# Minibinder mutations against an RNA polymerase sigma-70 region 2 domain-containing protein

The target is an RNA polymerase sigma-70 region 2 domain-containing protein from the Terrabacteria group.

Target sequence: MLQITEELVEKLRNKDEEAFQKIYNAYVKLIYHIAYSYTYNKEDAEDIVSEVFMKVMHSIHSYQENGKFKEWISMITRNVSLNFITRDKNKDIFKDDERIQKEKCNHSSNNEMIMMFEEFLDKDTTSIMILRFIYNYKFKDIAVILNMTIGKVQSLYYDGLDKLRKVY

Starting binder: MSEERLEEIEELAQEAYEKLMEEAEEIADDDGDDEESKEEVREIIHKANAWVILFRAGKQDGDEELMDDVEEKLRKVL

Here is the predicted structure of the unmutated complex.
């Protein structure tokens, strides 16, 4: 994960395009996976990604570098995602989940691991596994990010491990 | 679990991963892009990644029963 320096933050405040691209490339996948865990809809998650980056660019003016940028952007993403789904609660959330698409495998081991999770695990469990094993969050942080109890996170985690054991 | 045993299982996991990825590469190289070969390659890669996850979970959680199961699976591939 990209380490955020004060120099990078100042460039971002000045709307430096290279600084923005670095932040975008470093965090777009994390933001998407958090957003998707709330929406279960690719287009809605992409809308949230765009909204998150707009809020980051606005909020960066008051951001004080403290070594917790990943956590900061994850909490912005959580808050945008929660607001998005409560704004759209009249939207037909019973849409068919057939739009979950398996992406082609590439040389990125994280993409292959995510595709494996998606093959065998439900959406909530997949989100937990991504945050646990790809982004190295603790269970208590996953619970906050995904708006779940820690007991639910742990239950889904261990059930997910049991499913993987049975398949192979 | 002893550190010695944990290191042994980790070495088995690395060796099994490499073997499975080699098998997937051979299928992809020999059979081209037909649908049956793509599915076989995907399943091999999924198995390799699932075993990595199970090993990491067993290590992180100190779960000897899971580690016993993982070791057994790894030795069958090798």
């Amino acid at each position: 994960m990209l380490q955020i320096t004060e120099e990078l933050v100042e460039k971002l405040r000045n709307k430096d395009e290279e600084a923005f691209q670095k932040i975008y490339n470093a965090y777009v996948k994390l933001i998407y996976h958090i957003a998707y865990s709330y929406t279960y809809n690719k287009e809605d998650a992409e809308d949230i990604v765009s909204e998150v980056f707009m809020k980051v660019m606005h909020s960066i003016h008051s951001y004080q570098e403290n070594g917790k940028f990943k956590e900061w952007i994850s909490m912005i993403t959580r808050n945008v995602s929660l607001n998005f789904i409560t704004r759209d609660k009249n939207k037909d959330i019973f849409k068919d989940d057939e739009r979950i698409q398996k992406e082609k495998c590439n040389h990125s081991s994280n993409n292959e691991m995510i595709m494996m999770f998606e093959e065998f695990l439900d959406k909530d469990t997949t989100s937990i596994m991504i945050l646990r094993f790809i982004y190295n969050y603790k269970f208590k942080d996953i619970a906050v990010i995904l708006n779940m109890t820690i007991g639910k996170v742990q239950s889904l985690y261990y059930d997910g491990l049991d499913k993987l054991r049975k398949v192979y | 679990m002893s550190e010695e045993r944990l290191e042994e299982i980790e070495e088995l996991a690395q060796e099994a991963y490499e073997k499975l990825m080699e098998e997937a590469e051979e299928i992809a190289d020999d059979d081209g892009d037909d649908e049956e070969s793509k599915e076989e390659v995907r399943e091999i890669i999924h198995k390799a990644n699932a075993w990595v996850i199970l090993f990491r979970a067993g290590k992180q959680d100190g779960d000897e029963e899971l580690m016993d199961d993982v070791e057994e699976k790894l030795r069958k591939v090798l």

All structures and binding outcomes here are computed predictions, not experimental measurements.

## The binder's second helix

Once I45N, A50R and D61N are made in binder helix 2, the predicted interaction is undermined, so the starting design remains the incumbent, or best so far. N45 only grazes target E112, against which isoleucine rested. R50 reaches target L164 and the V167 backbone but loses alanine's contact with Y168, while N61 keeps the hydrogen bond to target Y157. Arginine's charge may sit poorly among these nonpolar side chains.

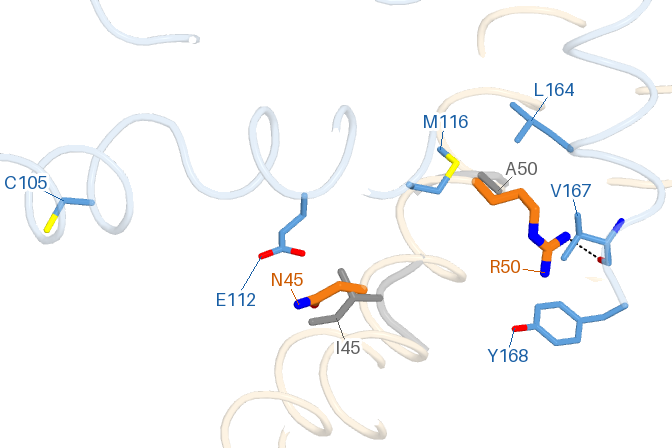
A50R and I45N near target E112, M116, L164 and V167, with old side chains gray, new ones orange and target residues blue. Only one of the repeated predictions is pictured each time, with dashes for its possible hydrogen bonds; only those that persist from model to model count as bonds in the text.

Seemingly, the I53L and L54W variant has far lower predicted affinity than the incumbent. Binder I53 normally lies against target M113, F117 and F133, and binder L54 against L161, L164 and R165. The variant has no reliable bound arrangement. Both mutations stay hydrophobic, suggesting that shape matters too: one moves a branch, the other adds a large double ring.

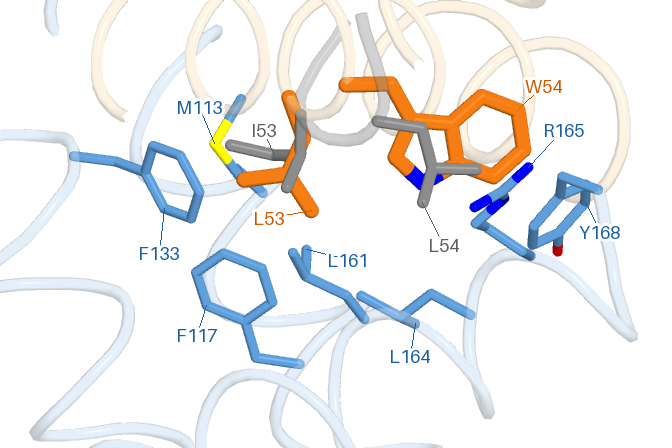
I53L and L54W with target M113, F117, F133, L161 and L164.

The predicted effect of H46I with A50L is that binding gets much weaker. In the incumbent, binder H46 spans target M115, M116, E119, F120 and Y168, with A50 one turn along, against M116 and Y168. The variant cannot be placed with confidence. Isoleucine may lack the polarity needed beside target E119, or leucine may be too long for alanine's space.

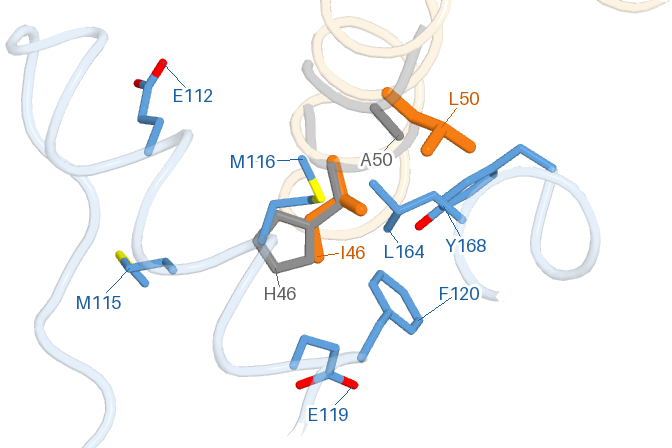
H46I and A50L, laid onto the incumbent's pose, near target M116, E119, F120 and Y168.

The N49D and L54I variant is expected to bind far less tightly than the incumbent. Binder N49 touched target M113, whereas D49 meets M116 and brings a negative charge close to the target's acidic E112. Binder I54 retains target L161 and R165 but loses L164. Charge repulsion and a poorer hydrophobic fit could both contribute.

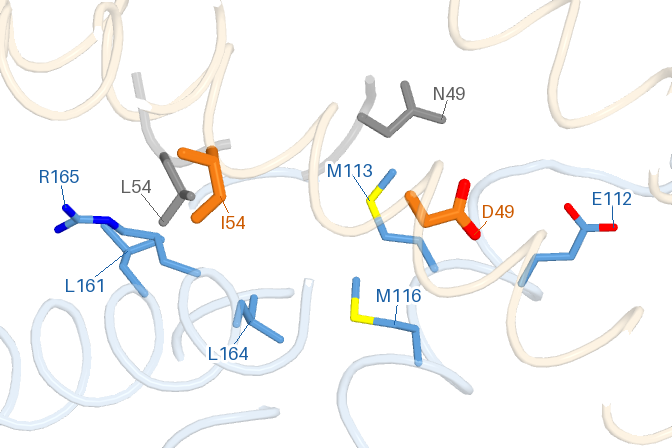
L54I and N49D with target E112, M116, L161, L164 and R165.

With the incumbent as the baseline, A50V plus Q60M raises predicted affinity, and both mutations are carried forward. Valine keeps alanine's contacts with target M116 and Y168 and adds F120 and L164, plausibly filling a small hydrophobic hollow. Further along helix 2, methionine settles against target R132 and F133, which glutamine only brushed. Either gain could account for the improvement.

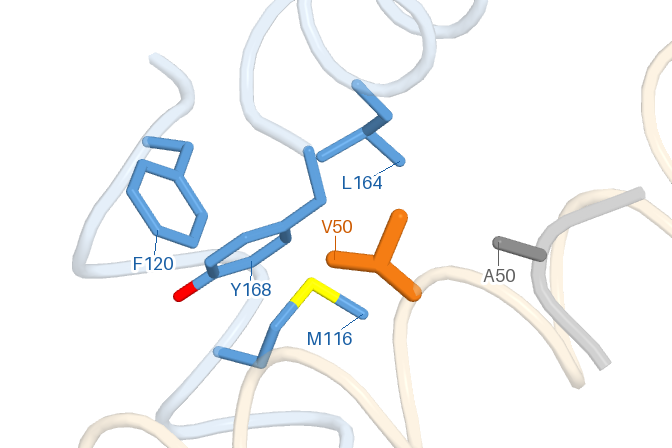
A50V among target M116, F120, L164 and Y168.

## Helix 3 and the flanks of helix 2

The L54R and L66F variant shows greatly reduced binding in the prediction. The incumbent's L54 touches target L164 and R165, and its L66, on helix 3, also leans on R165. No dependable pose emerges for the variant. Arginine would put a positive charge beside the target's own, and phenylalanine might crowd the same spot.

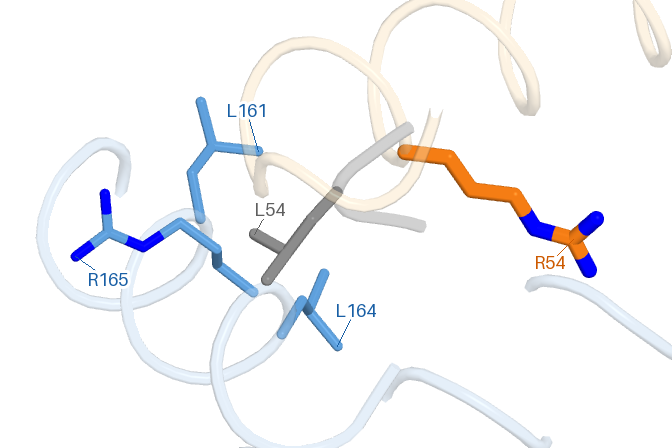
L54R beside target L161, L164 and R165.

Once A28Q, K47Y and K73L are made, the modelled interaction is severely undermined. Binder position 28, on helix 1, has no persistent target contact before or after, and Y47 touches target Y168 as lysine did. L73 trades a hydrogen bond to the target's R165 backbone for contact with Y168, and binder D61 loses its packing against target Y157. These changes only partly explain so large a drop.

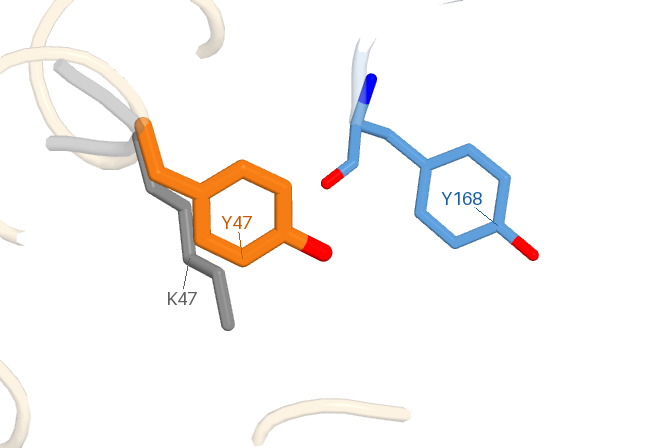
K47Y next to target Y168.

The E43Y and A57F variant appears to have far lower predicted affinity than the incumbent. Binder E43 hydrogen-bonds to target Y168, and A57 fits against target F133 and L161. Where the variant would sit is uncertain. Alanine is so short that touching both neighbours implies a close approach, which a phenyl ring could obstruct.

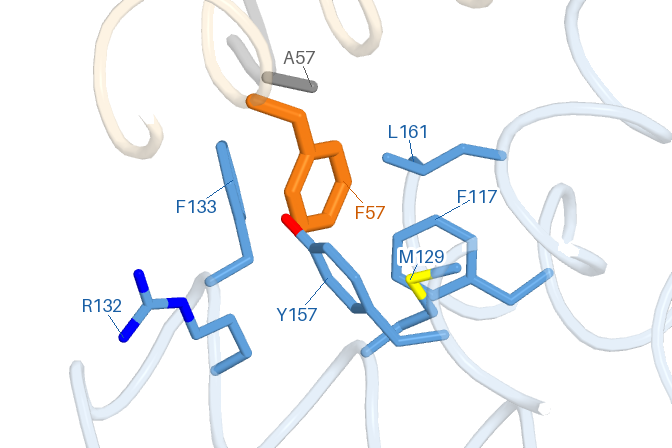
A57F with target R132, F133, Y157 and L161.

The expected effect of I45V, K47S and I53W is that binding gets much weaker. The original side chains meet target E112, Y168 and the M113/M116/F117/F133 cluster, respectively, and the variant finds no convincing pose. The first two mutations trim peripheral side chains, while the third pushes a bulky ring into the centre, making crowding a plausible cause.

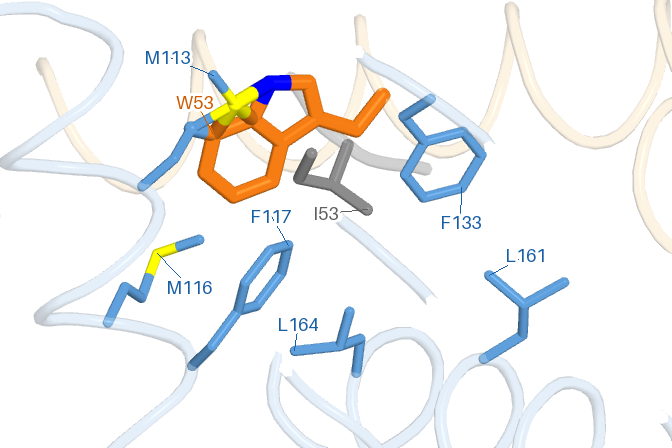
I53W facing target M113, M116, F117 and F133.

The E43I and R56F variant is predicted to bind far less tightly than the incumbent. Binder I43 still touches target Y168 but loses the hydrogen bond to it. Likewise, F56 keeps contact with target F133 but cannot make arginine's hydrogen bond to its backbone. These edges of the interface may prefer polar side chains, which can remain partly in water.

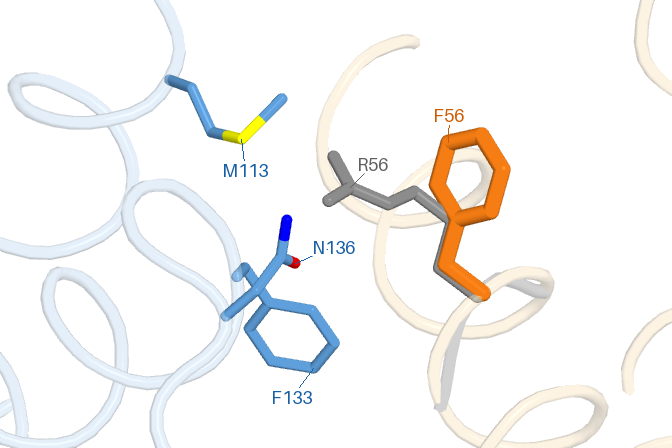
R56F near target M113, F133 and N136.

## The polar rim and its neighbours

Relative to the incumbent, M21K with H46N raises predicted affinity, and both are kept. On binder helix 1, methionine scarcely reached target E112, whereas lysine forms a salt bridge with it. N46 gives up target M115, keeps M116 and F120, gains Y168 and hydrogen-bonds to E119. Both acidic target residues now have new polar partners, which may outweigh binder E43 coming close to the like-charged E119.

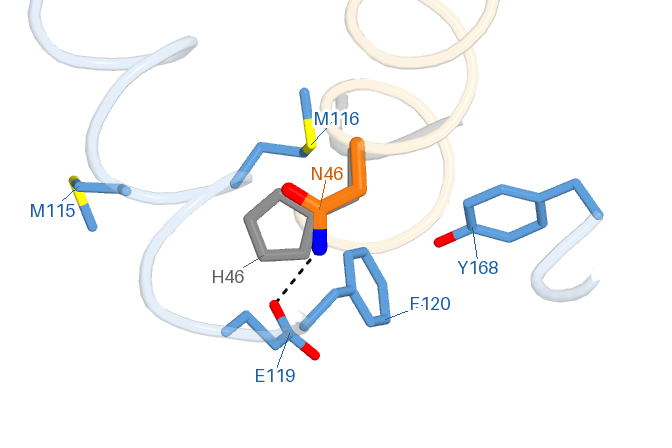
H46N with target M116, E119, F120 and Y168.

The V50R and R56M variant shows sharply reduced predicted binding. Binder R50 touches target L164 and hydrogen-bonds to its backbone, but abandons valine's contacts with M116 and Y168, and binder N46 loses Y168 as well. M56 stays against target F133 without the backbone hydrogen bond. As in the first variant, arginine looks ill suited to the hollow at position 50.

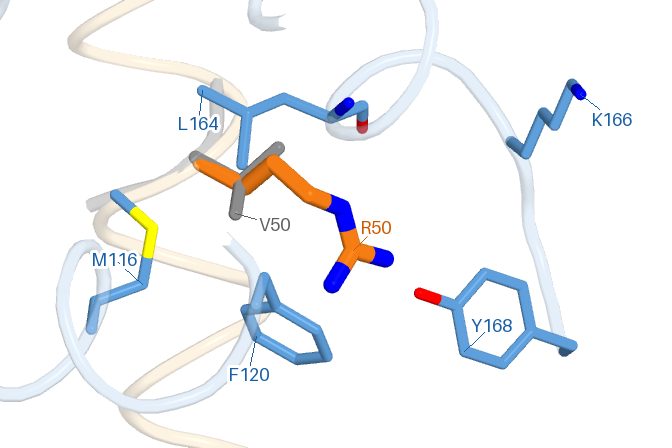
V50R near target M116, F120, L164 and Y168.

Once K21Y, W51F and R56K are made, the predicted interaction is strengthened, and all three enter the incumbent. Binder Y21 replaces the salt bridge to target E112 with a hydrogen bond and close packing. The smaller F51 still meets target Y168. K56 keeps target F133 but drops the backbone hydrogen bond, so that bond is evidently dispensable. Binder R42 also loses its salt bridge to target E119, and the contacts do not clearly explain the gain.

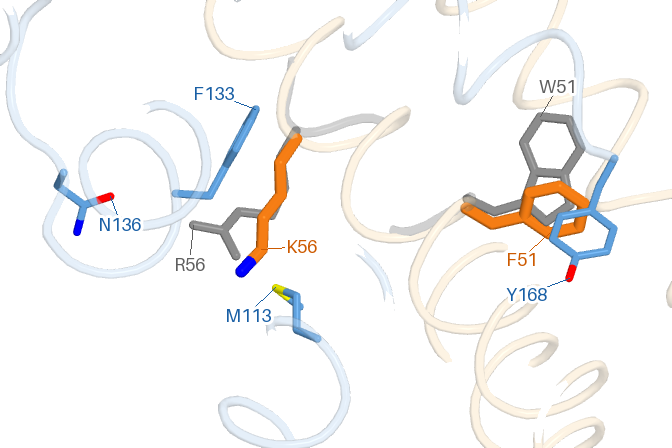
R56K and W51F with target F133, N136 and Y168.

Seemingly, the I53V and K56M variant has lower predicted affinity than the incumbent. Binder V53 touches the same target M113, F117 and F133, M56 still touches F133, and binder R42 regains its salt bridge to target E119. The contacts therefore offer little explanation. Valine may fill the space less completely, or position 56 may prefer a positive charge.

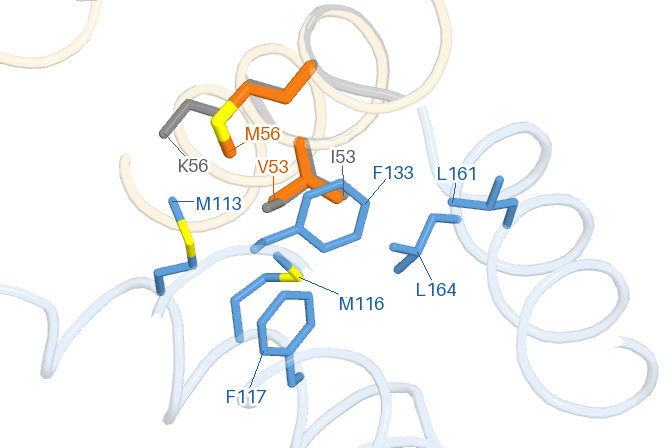
I53V and K56M with target M113, F117 and F133.

## The hydrophobic patch and the R132 and R165 edges

The predicted effect of N49I, V50Y and L66D is that binding gets far weaker. In the incumbent, N49 lies against target M113 and M116, V50 occupies the hollow, and L66 touches target R165. The variant yields no trustworthy pose. Tyrosine probably overfills valine's space, although losing leucine's nonpolar surface or asparagine's polarity could also matter.

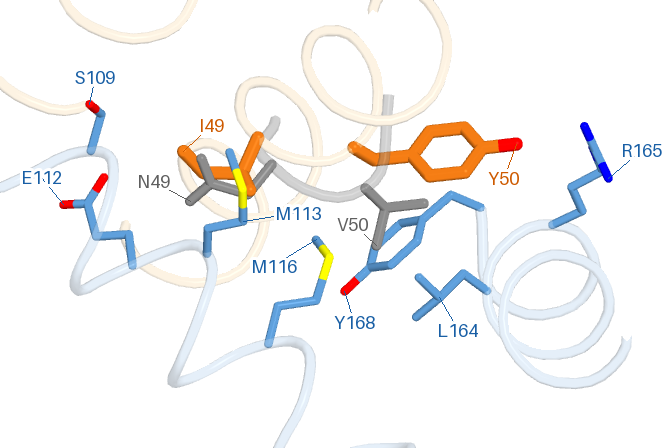
V50Y and N49I near target M113, M116, L164 and Y168.

The I45T and D61F variant is expected to bind much less tightly than the incumbent. Binder T45 no longer holds isoleucine's contact with target E112. F61 lies against target F139 and Y157 but forfeits aspartate's salt bridge to R132 and hydrogen bond to Y157. The added aromatic contact apparently cannot make up for these combined losses.

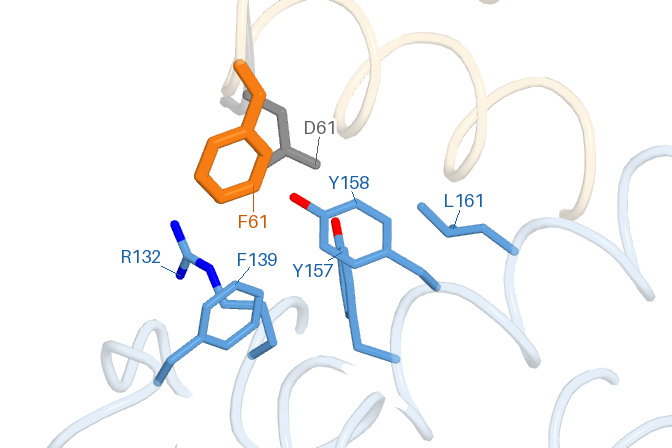
D61F with target R132, F139 and Y157.

Against the incumbent baseline, L54F with E65P lowers predicted affinity. Binder F54 adds target L161 and Y168 to leucine's L164 and R165, while P65, on helix 3, loses a faint contact with R165. The binder shifts: its V50 gains target V167 and its K56 bonds to the F133 backbone, but V50 loses M116 and N46 loses F120 and Y168. The larger ring may lever it out of place, or proline may disturb helix 3.

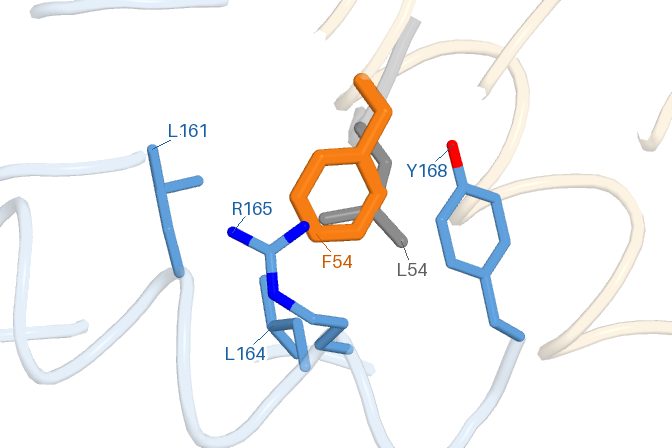
L54F among target L161, L164, R165 and Y168.

## What the target wants from a binder

The best design overall carries M21Y, H46N, A50V, W51F, R56K and Q60M. It is predicted to bind far better than the starting design, with a confidently modelled interface.

Final binder: MSEERLEEIEELAQEAYEKLYEEAEEIADDDGDDEESKEEVREIINKANVFVILFKAGKMDGDEELMDDVEEKLRKVL

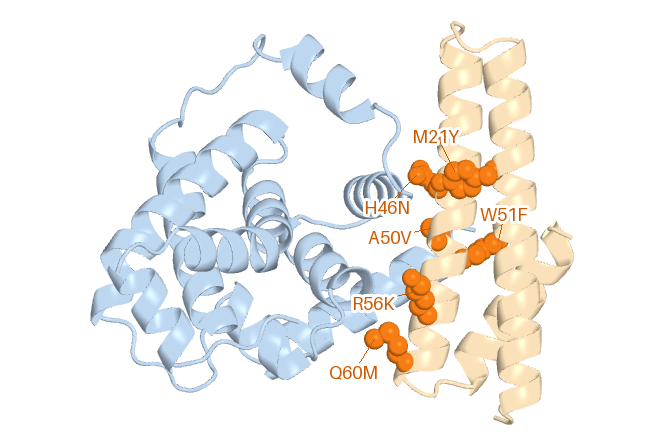
The whole final complex, with the target pale blue, the binder pale orange and side chains that differ from the start as orange spheres.

Because mutations always came in groups, preferences at single positions are inferences. The predictions favor a closely fitted hydrophobic face on binder helix 2: valine at 50 against target M116, F120, L164 and Y168; isoleucine at 53 against M113, F117 and F133; leucine at 54 against L164 and R165; and a small alanine at 57 against F133 and L161. Binder I45, F51 and M60 extend this face to target E112, Y168 and R132/F133, respectively.

Around it, the predictions favor matched polar groups. Binder Y21 and N46 hydrogen-bond to target E112 and E119, neutral N49 lies on M113 and M116, and K56 sits beside F133. Binder D61 pairs with target R132 and Y157, while L66, D69 and K73 on helix 3 surround target R165.

The changes to avoid, by these predictions, are large rings at binder positions 50, 53, 54 and 57, arginine at 50 or 54, an acid near target E112, and hydrophobic replacements at 43, 46, 56, 61 or 73. Even conservative swaps at 53 and 54 appear only in variants expected to bind less well, so shape seems to count as much as hydrophobicity.